# A minibinder against a TlpA family protein disulfide reductase

The starting design is a 71-residue minibinder that lays one face of its β-sheet across a helix and a neighbouring strand of its target, a TlpA family protein disulfide reductase from Pseudomonadota. All structures and effects on binding here are computed, so they are plausible estimates rather than measurements.

Target sequence: MRQLRFIINLKKPYLFPVSLCLLLTSMTSLADISKAPAIHLPAIEGEVDLVQLQDKLVYLDFWASWCDPCRDSFPWMAEMKEKYGSDGLEVVAVNLDKERTLADKFLDTMKVNFVVAFDASGESAEKYKLRGMPGSYLIGRDGNIQASNLGFNDRDKAKLEAALKVLLQQQ

Starting binder: MKVEFKFDDDEITAEVLYPEKGEPYAGLLYKNGKPLGVFVIFEDGSDFILYFDLSEETKKKILKKLKKALE

The predicted pose of the binder on its target:
Amino acid sequence: MRQLRFIINLKKPYLFPVSLCLLLTSMTSLADISKAPAIHLPAIEGEVDLVQLQDKLVYLDFWASWCDPCRDSFPWMAEMKEKYGSDGLEVVAVNLDKERTLADKFLDTMKVNFVVAFDASGESAEKYKLRGMPGSYLIGRDGNIQASNLGFNDRDKAKLEAALKVLLQQQ
Amino acid sequence: MKVEFKFDDDEITAEVLYPEKGEPYAGLLYKNGKPLGVFVIFEDGSDFILYFDLSEETKKKILKKLKKALE
């Protein structure tokens, strides 16, 4: 009823609980936040920084030399980079071996056309709350995690390729 | 292709980008105009939504309505 002039008329805001407005604002501002944890790691050449990849769709993979299913994911990641790299896909594979020579032996058996980074501390995996390997994350151009996957099989290949194609089209 | 449906008091919009020969249905979901996630529906009826804030029960309900709207 006095809608045009009353709505925002807070002449005496001290009489009403400011906490109610703050609660409403806080609840709405916290919804839908799924920001990808920062990545800034040494790579085979130089370093990788996830902030520098904000205009790309990022497929982030965590792997180790002792991870047998990771041997299946590497050829697929190379194929995805080949197919979609020019469309804005970036592939970043983060190694979690404590001994770099173990990672190097694994990589010698692979054809790698994507970024390989190294995190012997495991801090990045902890920030991502990685529950096993291989573990992967699709990070949109807005810097938010859009998907995650644990393990790697033929169904995972199909669903992850479908998801990245969708996300590449939405830019 | 876009389809719309109600889910509780929310309007769900699905922008379907890929049914191509031999590929699953895939696309984007929006809740009241805001991004909700990615969906993928295989020919064998298996499916998932790739958004972290939804319970599995809610995901199943949304996918059921989405599958019906795509018929």
């Amino acid at each position: 009823m006095r809608q045009l002039r009353f709505i925002i008329n807070l002449k005496k805001p001290y009489l009403f609980p400011v906490s109610l407005c703050l609660l409403l604002t806080s609840m709405t501002s916290l919804a839908d936040i799924s920001k990808a944890p920062a990545i800034h790691l040494p790579a085979i050449e130089g370093e990788v920084d996830l902030v520098q990849l904000q205009d790309k769709l990022v497929y982030l993979d965590f792997w180790a030399s002792w991870c047998d299913p990771c041997r299946d994911s590497f050829p697929w990641m190379a194929e995805m980079k080949e197919k979609y790299g020019s469309d804005g896909l970036e592939v970043v594979a983060v190694n979690l071996d404590k001994e770099r020579t173990l990672a190097d032996k694994f990589l010698d058996t692979m054809k790698v056309n994507f970024v390989v980074a190294f995190d012997a501390s495991g801090e990045s995996a902890e920030k991502y709350k990685l529950r096993g390997m291989p573990g992967s994350y699709l990070i949109g151009r807005d810097g938010n995690i859009q998907a995650s996957n644990l393990g790697f099989n033929d169904r995972d290949k199909a669903k992850l390729e479908a998801a990245l194609k969708v996300l590449l089209q939405q830019q | 292709m876009k389809v719309e449906f109600k889910f509780d008091d929310d309007e769900i919009t699905a922008e379907v980008l890929y049914p191509e020969k031999g590929e699953p249905y895939a696309g984007l979901l929006y809740k009241n105009g805001k991004p909700l996630g990615v969906f993928v529906i295989f020919e064998d009826g298996s499916d998932f939504i790739l958004y972290f804030d939804l319970s599995e029960e809610t995901k199943k309900k949304i996918l059921k309505k989405l599958k019906k709207a795509l018929e």

Along the target helix, binder Leu17, Tyr18 and Leu28 gather around Val166, while binder Val38 and Val40 cover Ala162, Ala163 and Leu167. Binder Phe42 and Phe48 both lean on target Lys159. Binder Glu23 forms a salt bridge with target Lys165, and binder Asp44 and Ser46 engage target Arg155. On the target strand, Ala147 receives binder Leu50 and Ser148 receives binder Phe52.

Each round changes the reference, meaning the best design so far.

## The sheet over the target helix

In round 1, the computation predicts that p.Ala26Asn weakens binding. Ala26, on the binder's third strand, only grazes target Ala162 and Val166, and with asparagine there the binder cannot be placed reliably. A larger, polar amide probably sits poorly against two side chains that offer it no hydrogen bonds. Alanine stays.

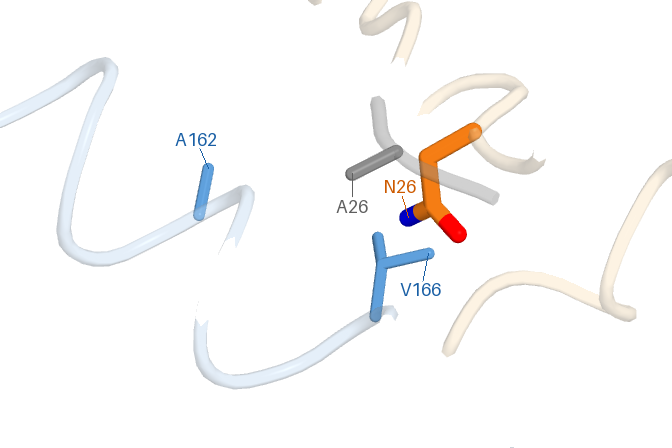
The p.Ala26Asn site, with the old side chain in gray, the new one in orange, and target Ala162 and Val166 in blue. Only one of the repeated predictions is pictured each time, with dashes for its possible hydrogen bonds; the description keeps to bonds found in a majority of the models.

The predicted affinity of p.Phe48Leu, in round 2, comes out about even with the reference. On the binder's fifth strand, leucine rests against target Lys159 as phenylalanine did, although the binder shifts. That contact apparently does not require an aromatic ring. The change is not kept.

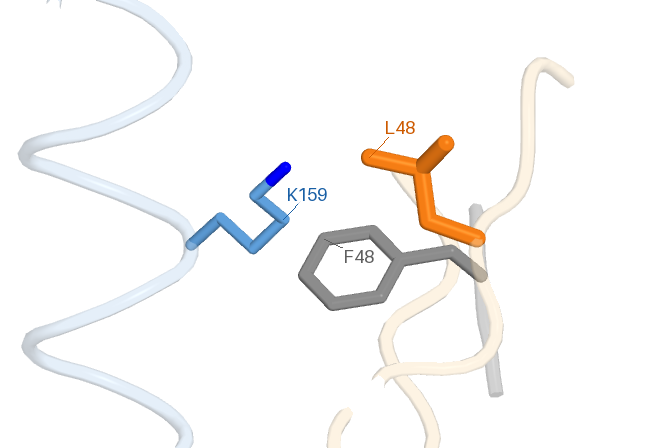
Binder p.Phe48Leu beside target Lys159.

In terms of modelled binding, round 3's p.Glu15Asp is neither a gain nor a loss. Glu15, on the binder's second strand, just reaches target Gln170. Aspartate, one methylene shorter, holds no lasting contact, and the pose moves. So marginal a contact was probably worth little, and the reference stands.

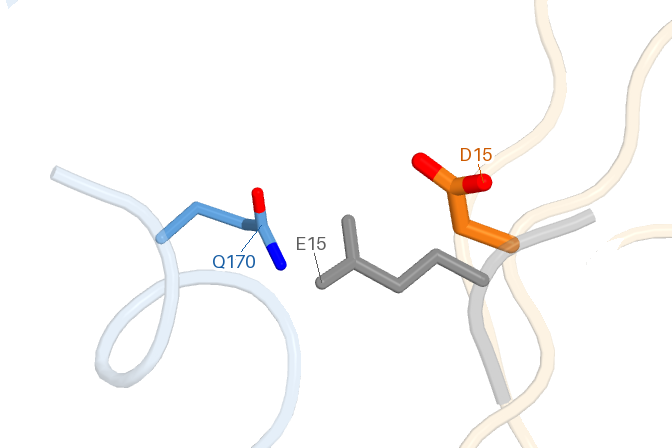
Binder p.Glu15Asp near target Gln170.

## Along the target strand

Round 4 brings p.Leu50Ala + p.Phe52Ala, and predicted binding gets worse. Leu50 on the binder's fifth strand and Phe52 in the following loop had covered target Ala147 and Ser148. With both cut back to methyl groups, no convincing complex emerges. Lost hydrophobic packing is the likely cause, though the two contributions cannot be separated. Neither change is kept.

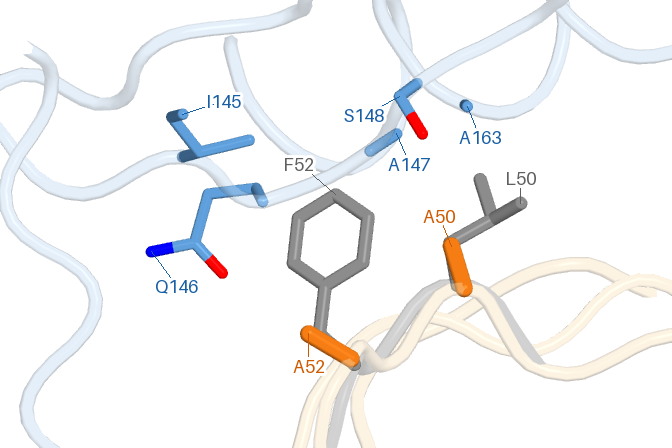
The p.Leu50Ala + p.Phe52Ala variant laid onto the earlier pose, with target Ile145 to Ser148 and Ala163.

In round 5, p.Phe52Met is predicted to strengthen binding. Where phenylalanine lay against target Ser148 alone, methionine also reaches target Arg131 and Tyr137, and its backbone hydrogen-bonds to Ser148. A flexible, unbranched side chain may follow this surface better than a rigid ring does. The Met52 design becomes the reference.

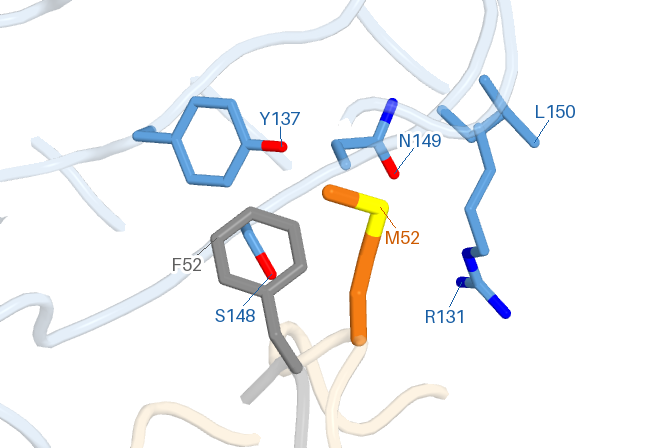
Binder p.Phe52Met, with the old binder laid onto the new pose, among target Arg131, Tyr137 and Ser148 to Leu150.

## The near end of the helix

Set against that reference, the computed affinity of p.Phe42Glu in round 6 comes out ahead. Phe42, on the binder's fourth strand, had rested on target Arg155, Ala158 and Lys159, whereas glutamate finds no stable partner. The binder shifts, and its Leu17 picks up target Gln170. The new seating, or a negative charge near a basic patch, might help, but the local contacts do not explain the gain. Glu42 is carried forward with Met52.

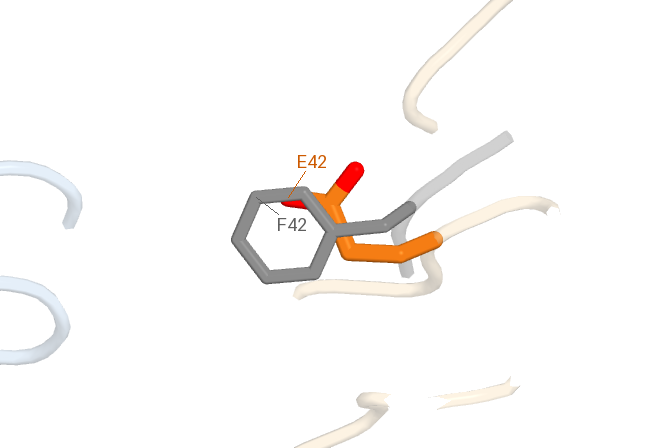
Binder p.Phe42Glu, with the old binder laid onto the new pose and no target residue close enough to draw.

## Around target Ser148

For predicted binding, round 7's p.Gly27Val + p.Met52Trp is a large step backward. Gly27, on the binder's third strand, had brushed target Val166. In the reference, binder Met52 lies against target Tyr137, Ser148, Asn149 and Leu150, with backbone hydrogen bonds to Ser148. The variant has no dependable pose. Both changes add bulk and either could crowd the interface, so neither can be singled out. Both are dropped.

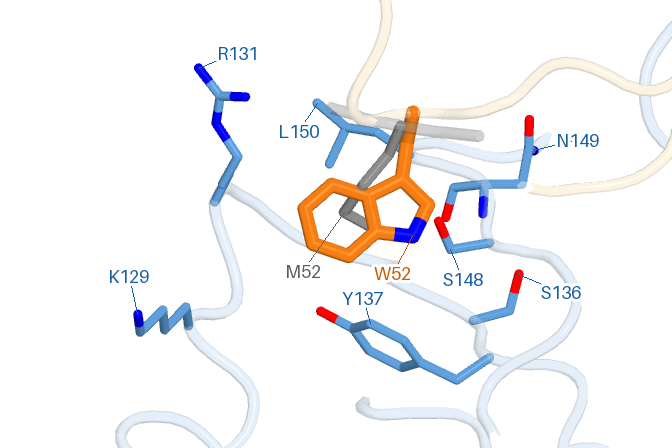
The p.Met52Trp site, with the variant laid onto the earlier pose, among target residues including Arg131, Tyr137, Ser148 and Leu150.

With p.Leu50Trp + p.Tyr51Glu in round 8, modelled binding gets far worse. Binder Leu50 had nestled among target Ala147, Asn149 and Leu160, and both it and the loop residue Tyr51 paired their backbones with that of target Ser148. The variant cannot be placed with confidence. Backbone pairing needs a close approach, which an oversized indole or a new charge next door could disturb. The reference is unchanged.

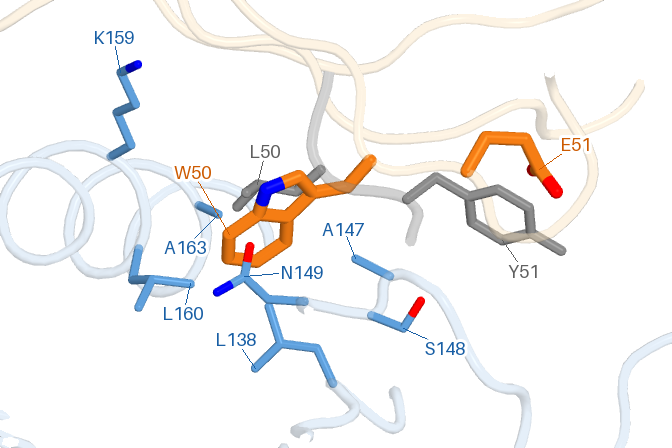
Binder p.Leu50Trp + p.Tyr51Glu, with target residues including Ala147, Ser148, Asn149 and Leu160.

In round 9, the reversion p.Met52Phe is predicted to weaken binding greatly. Phenylalanine keeps methionine's contacts and hydrogen bonds and even touches target Arg131, while binder Val38 loses target Ala147. Those contacts hardly explain so large a drop, although the ring may hold the sheet slightly out of position. Methionine stays, now preferred to phenylalanine in two backgrounds.

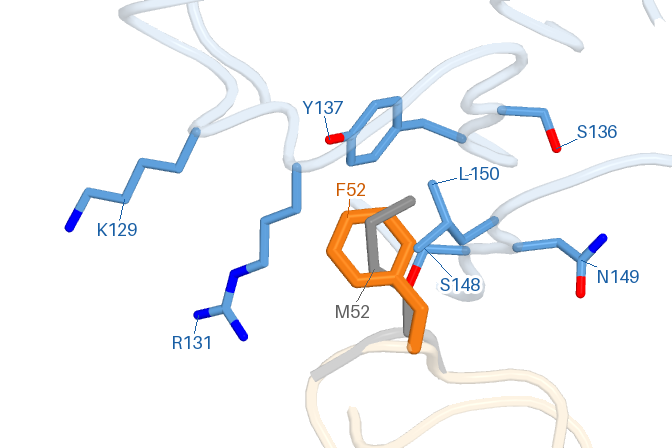
Binder p.Met52Phe, with target residues including Arg131, Tyr137 and Ser148 to Leu150.

The expected affinity of p.Tyr51Phe, in round 10, falls far behind the reference. Binder Tyr51 meets target Ser148 through its backbone, yet removing just the side-chain hydroxyl leaves no trustworthy pose. The interface contacts do not account for this; perhaps the hydroxyl helps shape the binder's own loop. Tyrosine is retained.

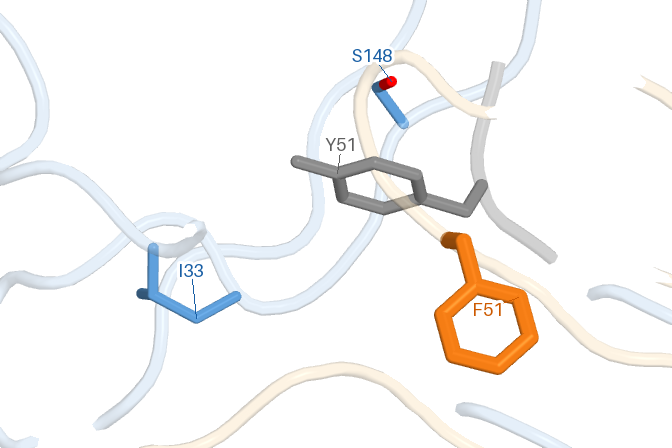
Binder p.Tyr51Phe with target Ile33 and Ser148.

## Target Gln146 and the groove beside it

In terms of computed binding, round 11's p.Pro35Val + p.Leu50Phe is a major loss. Pro35, on the binder's fourth strand, had sat against target Ser34 and Gln146, while binder Leu50 lay between target strand and helix, at Ala147, Asn149 and Leu160. No reliable complex is found. The ring may be too broad for that groove, or proline's backbone restraint may be missed. Both changes are discarded.

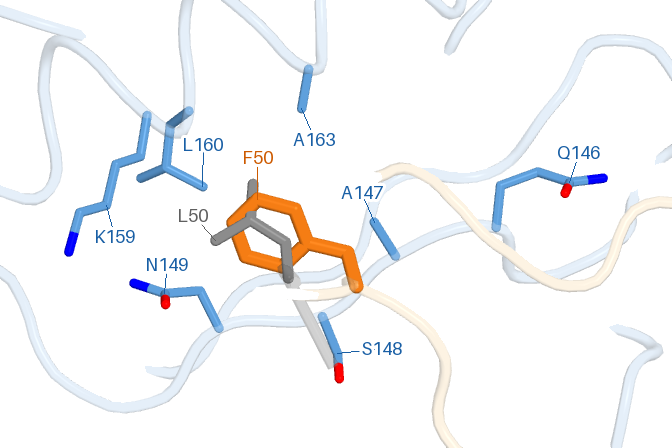
The p.Leu50Phe site, with target residues including Ala147, Asn149, Leu160 and Ala163.

When it comes to p.Leu28Gln in round 12, predicted binding stays about where it was. Leu28, on the binder's third strand, only skims target Gln146, Leu167 and Gln170 in the reference. Glutamine hydrogen-bonds to the first and packs against the other two, and binder Leu17 gains target Val166. The cost of stripping water from an amide may cancel the added contacts. Leucine stays.

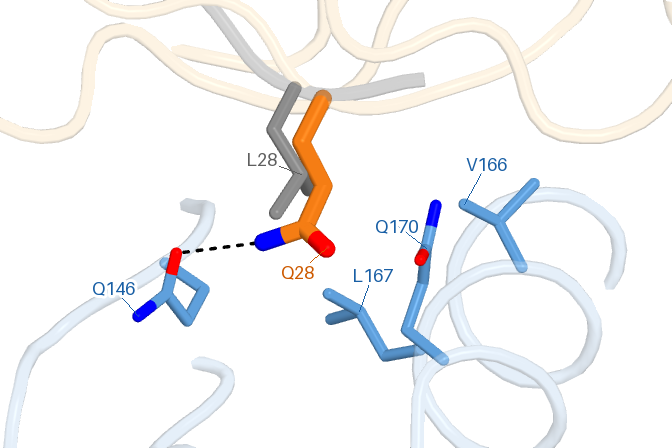
Binder p.Leu28Gln with target Gln146, Val166, Leu167 and Gln170.

In round 13, the computation has p.Leu50Lys weakening binding sharply. Leucine's fit against target Ala147, Asn149 and Leu160 gives way to an uncertain pose. This change isolates binder position 50, and it suggests that a long, charged side chain is unwelcome in a largely nonpolar groove. The reference keeps Leu50.

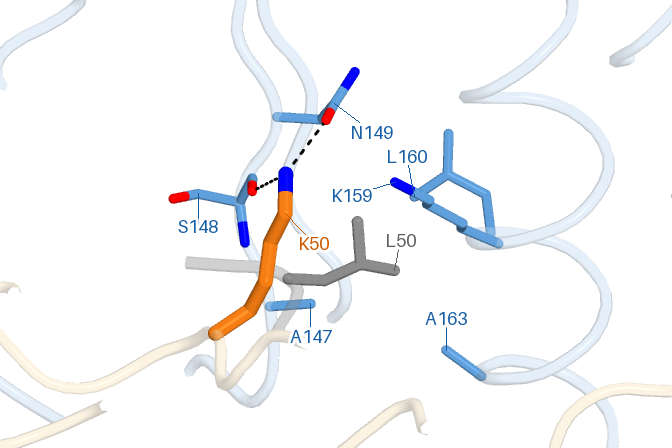
Binder p.Leu50Lys, with target residues including Ala147, Asn149, Lys159 and Leu160.

The modelled affinity of p.Pro35Ser, in round 14, comes out far behind. Serine trades proline's packing against target Ser34 and Gln146 for a hydrogen bond to Gln146, and binder Val38 gains a backbone bond to the same residue. These bonds apparently cannot replace the ring, whose nonpolar surface or stiffness may matter more. Proline remains.

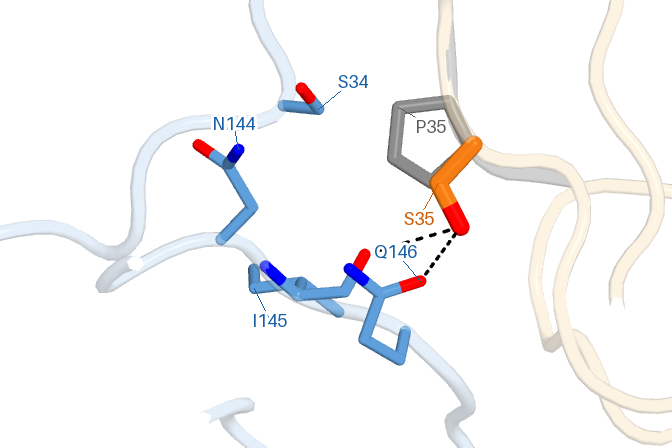
Binder p.Pro35Ser with target Ser34, Asn144, Ile145 and Gln146.

For predicted binding, round 15's p.Pro35Ala + p.Tyr51Asp is a step backward. Binder Ala35 still touches target Gln146 but loses Ser34, and binder Asp51 preserves the backbone bond to target Ser148. The loss fits the earlier indications that both proline and tyrosine matter, without showing which matters more here. Neither change is kept.

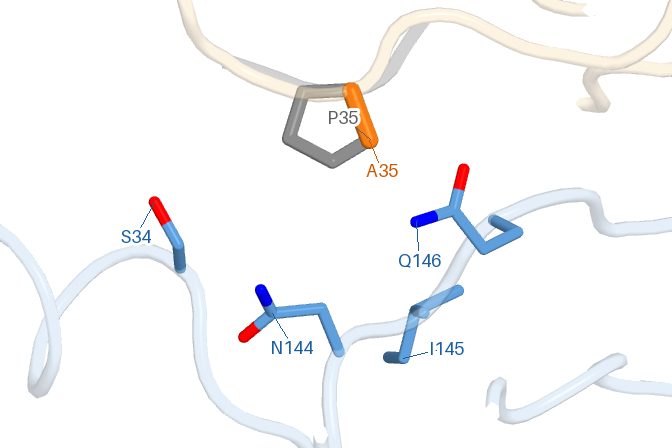
The p.Pro35Ala site with target Ser34, Asn144, Ile145 and Gln146.

## Around target Lys159

With p.Glu42Phe + p.Phe48Asp in round 16, computed binding gets better. Binder Glu42 had no steady partner, and the restored phenylalanine covers target Ala158 and Lys159. Binder Asp48 keeps the packing that Phe48 made against Lys159 and adds a salt bridge to it. Lysine offers both a hydrocarbon stem and a charged tip, so a ring and an acid plausibly suit it together, though neither change can take the credit alone.

Elsewhere, target Val166 gains binder Leu17 and Leu28 but loses binder Val38, and binder Val40 reaches target Lys159. Binder Leu50 lets go of target Asn149, and binder Met52 loses its bond to the backbone of target Ser148. Both changes enter the reference.

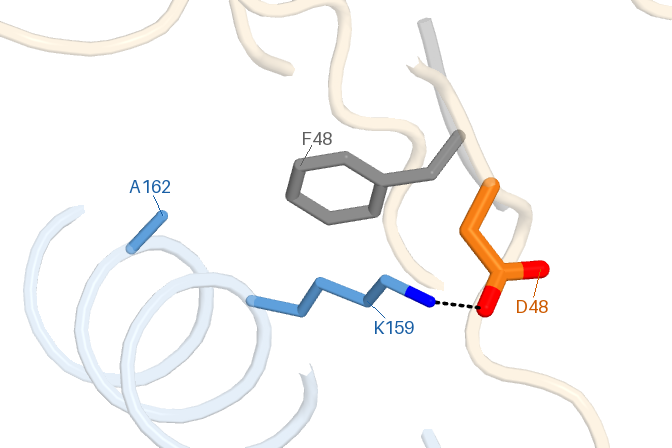
The p.Phe48Asp site with target Lys159 and Ala162.

In round 17, p.Glu15Val + p.Phe42Tyr is predicted to weaken binding severely. Binder Val15 loses glutamate's faint contact with target Gln170. Binder Tyr42 still lies against target Lys159 and hydrogen-bonds to its backbone, but no longer covers Ala158. The hydroxyl may displace the ring, or removing the charge at position 15, which aspartate had preserved, may be costly. The pair is rejected.

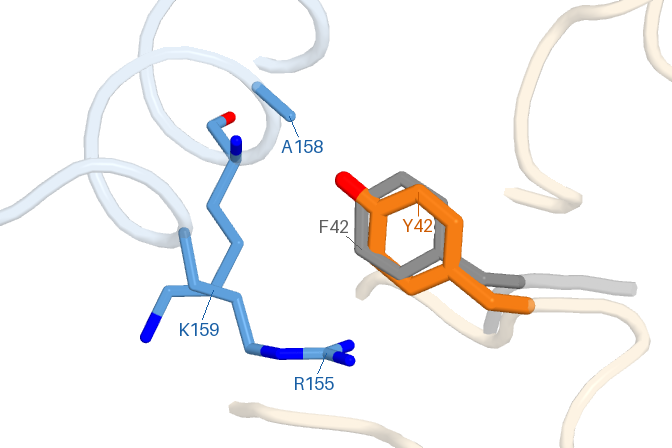
The p.Phe42Tyr site with target Arg155, Ala158 and Lys159.

## The interface as a whole

The best design is the one from round 16, with predicted binding far better than at the start and a confidently modelled interface. Because position 42 returns to phenylalanine, its net difference from the starting binder is p.Phe48Asp + p.Phe52Met.

Final binder: MKVEFKFDDDEITAEVLYPEKGEPYAGLLYKNGKPLGVFVIFEDGSDDILYMDLSEETKKKILKKLKKALE

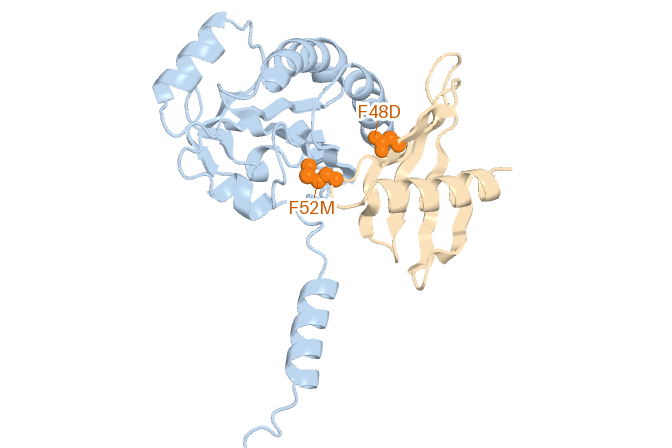
The whole final complex, with the target pale blue, the binder pale orange, and side chains that differ from the start as orange spheres.

The predictions favor a binder that pairs its backbone with the target strand and covers the adjacent helix with nonpolar side chains. Binder Gly37 bonds to the backbone of target Gln146, and binder Leu50 and Tyr51 to that of target Ser148. Binder Leu17, Leu28, Val38 and Val40 cover the target helix from Lys159 to Gln170, with glutamine tolerated at binder position 28.

Near the strand, the favored binder side chains are a medium-sized aliphatic leucine at 50, tyrosine with its hydroxyl at 51, proline at 35, and a flexible methionine at 52 that reaches target Arg131, Tyr137 and Leu150. At target Lys159, the best combination tried is binder Phe42 for packing with Asp48 for a salt bridge.

The predictions argue against asparagine at binder position 26, serine at 35, lysine at 50, and phenylalanine at 51 or 52. Alanine or aromatic rings at 50 and tryptophan at 52 also look risky, although they appear only in paired changes. An added hydrogen bond is no assurance of better predicted binding, especially where it replaces nonpolar packing.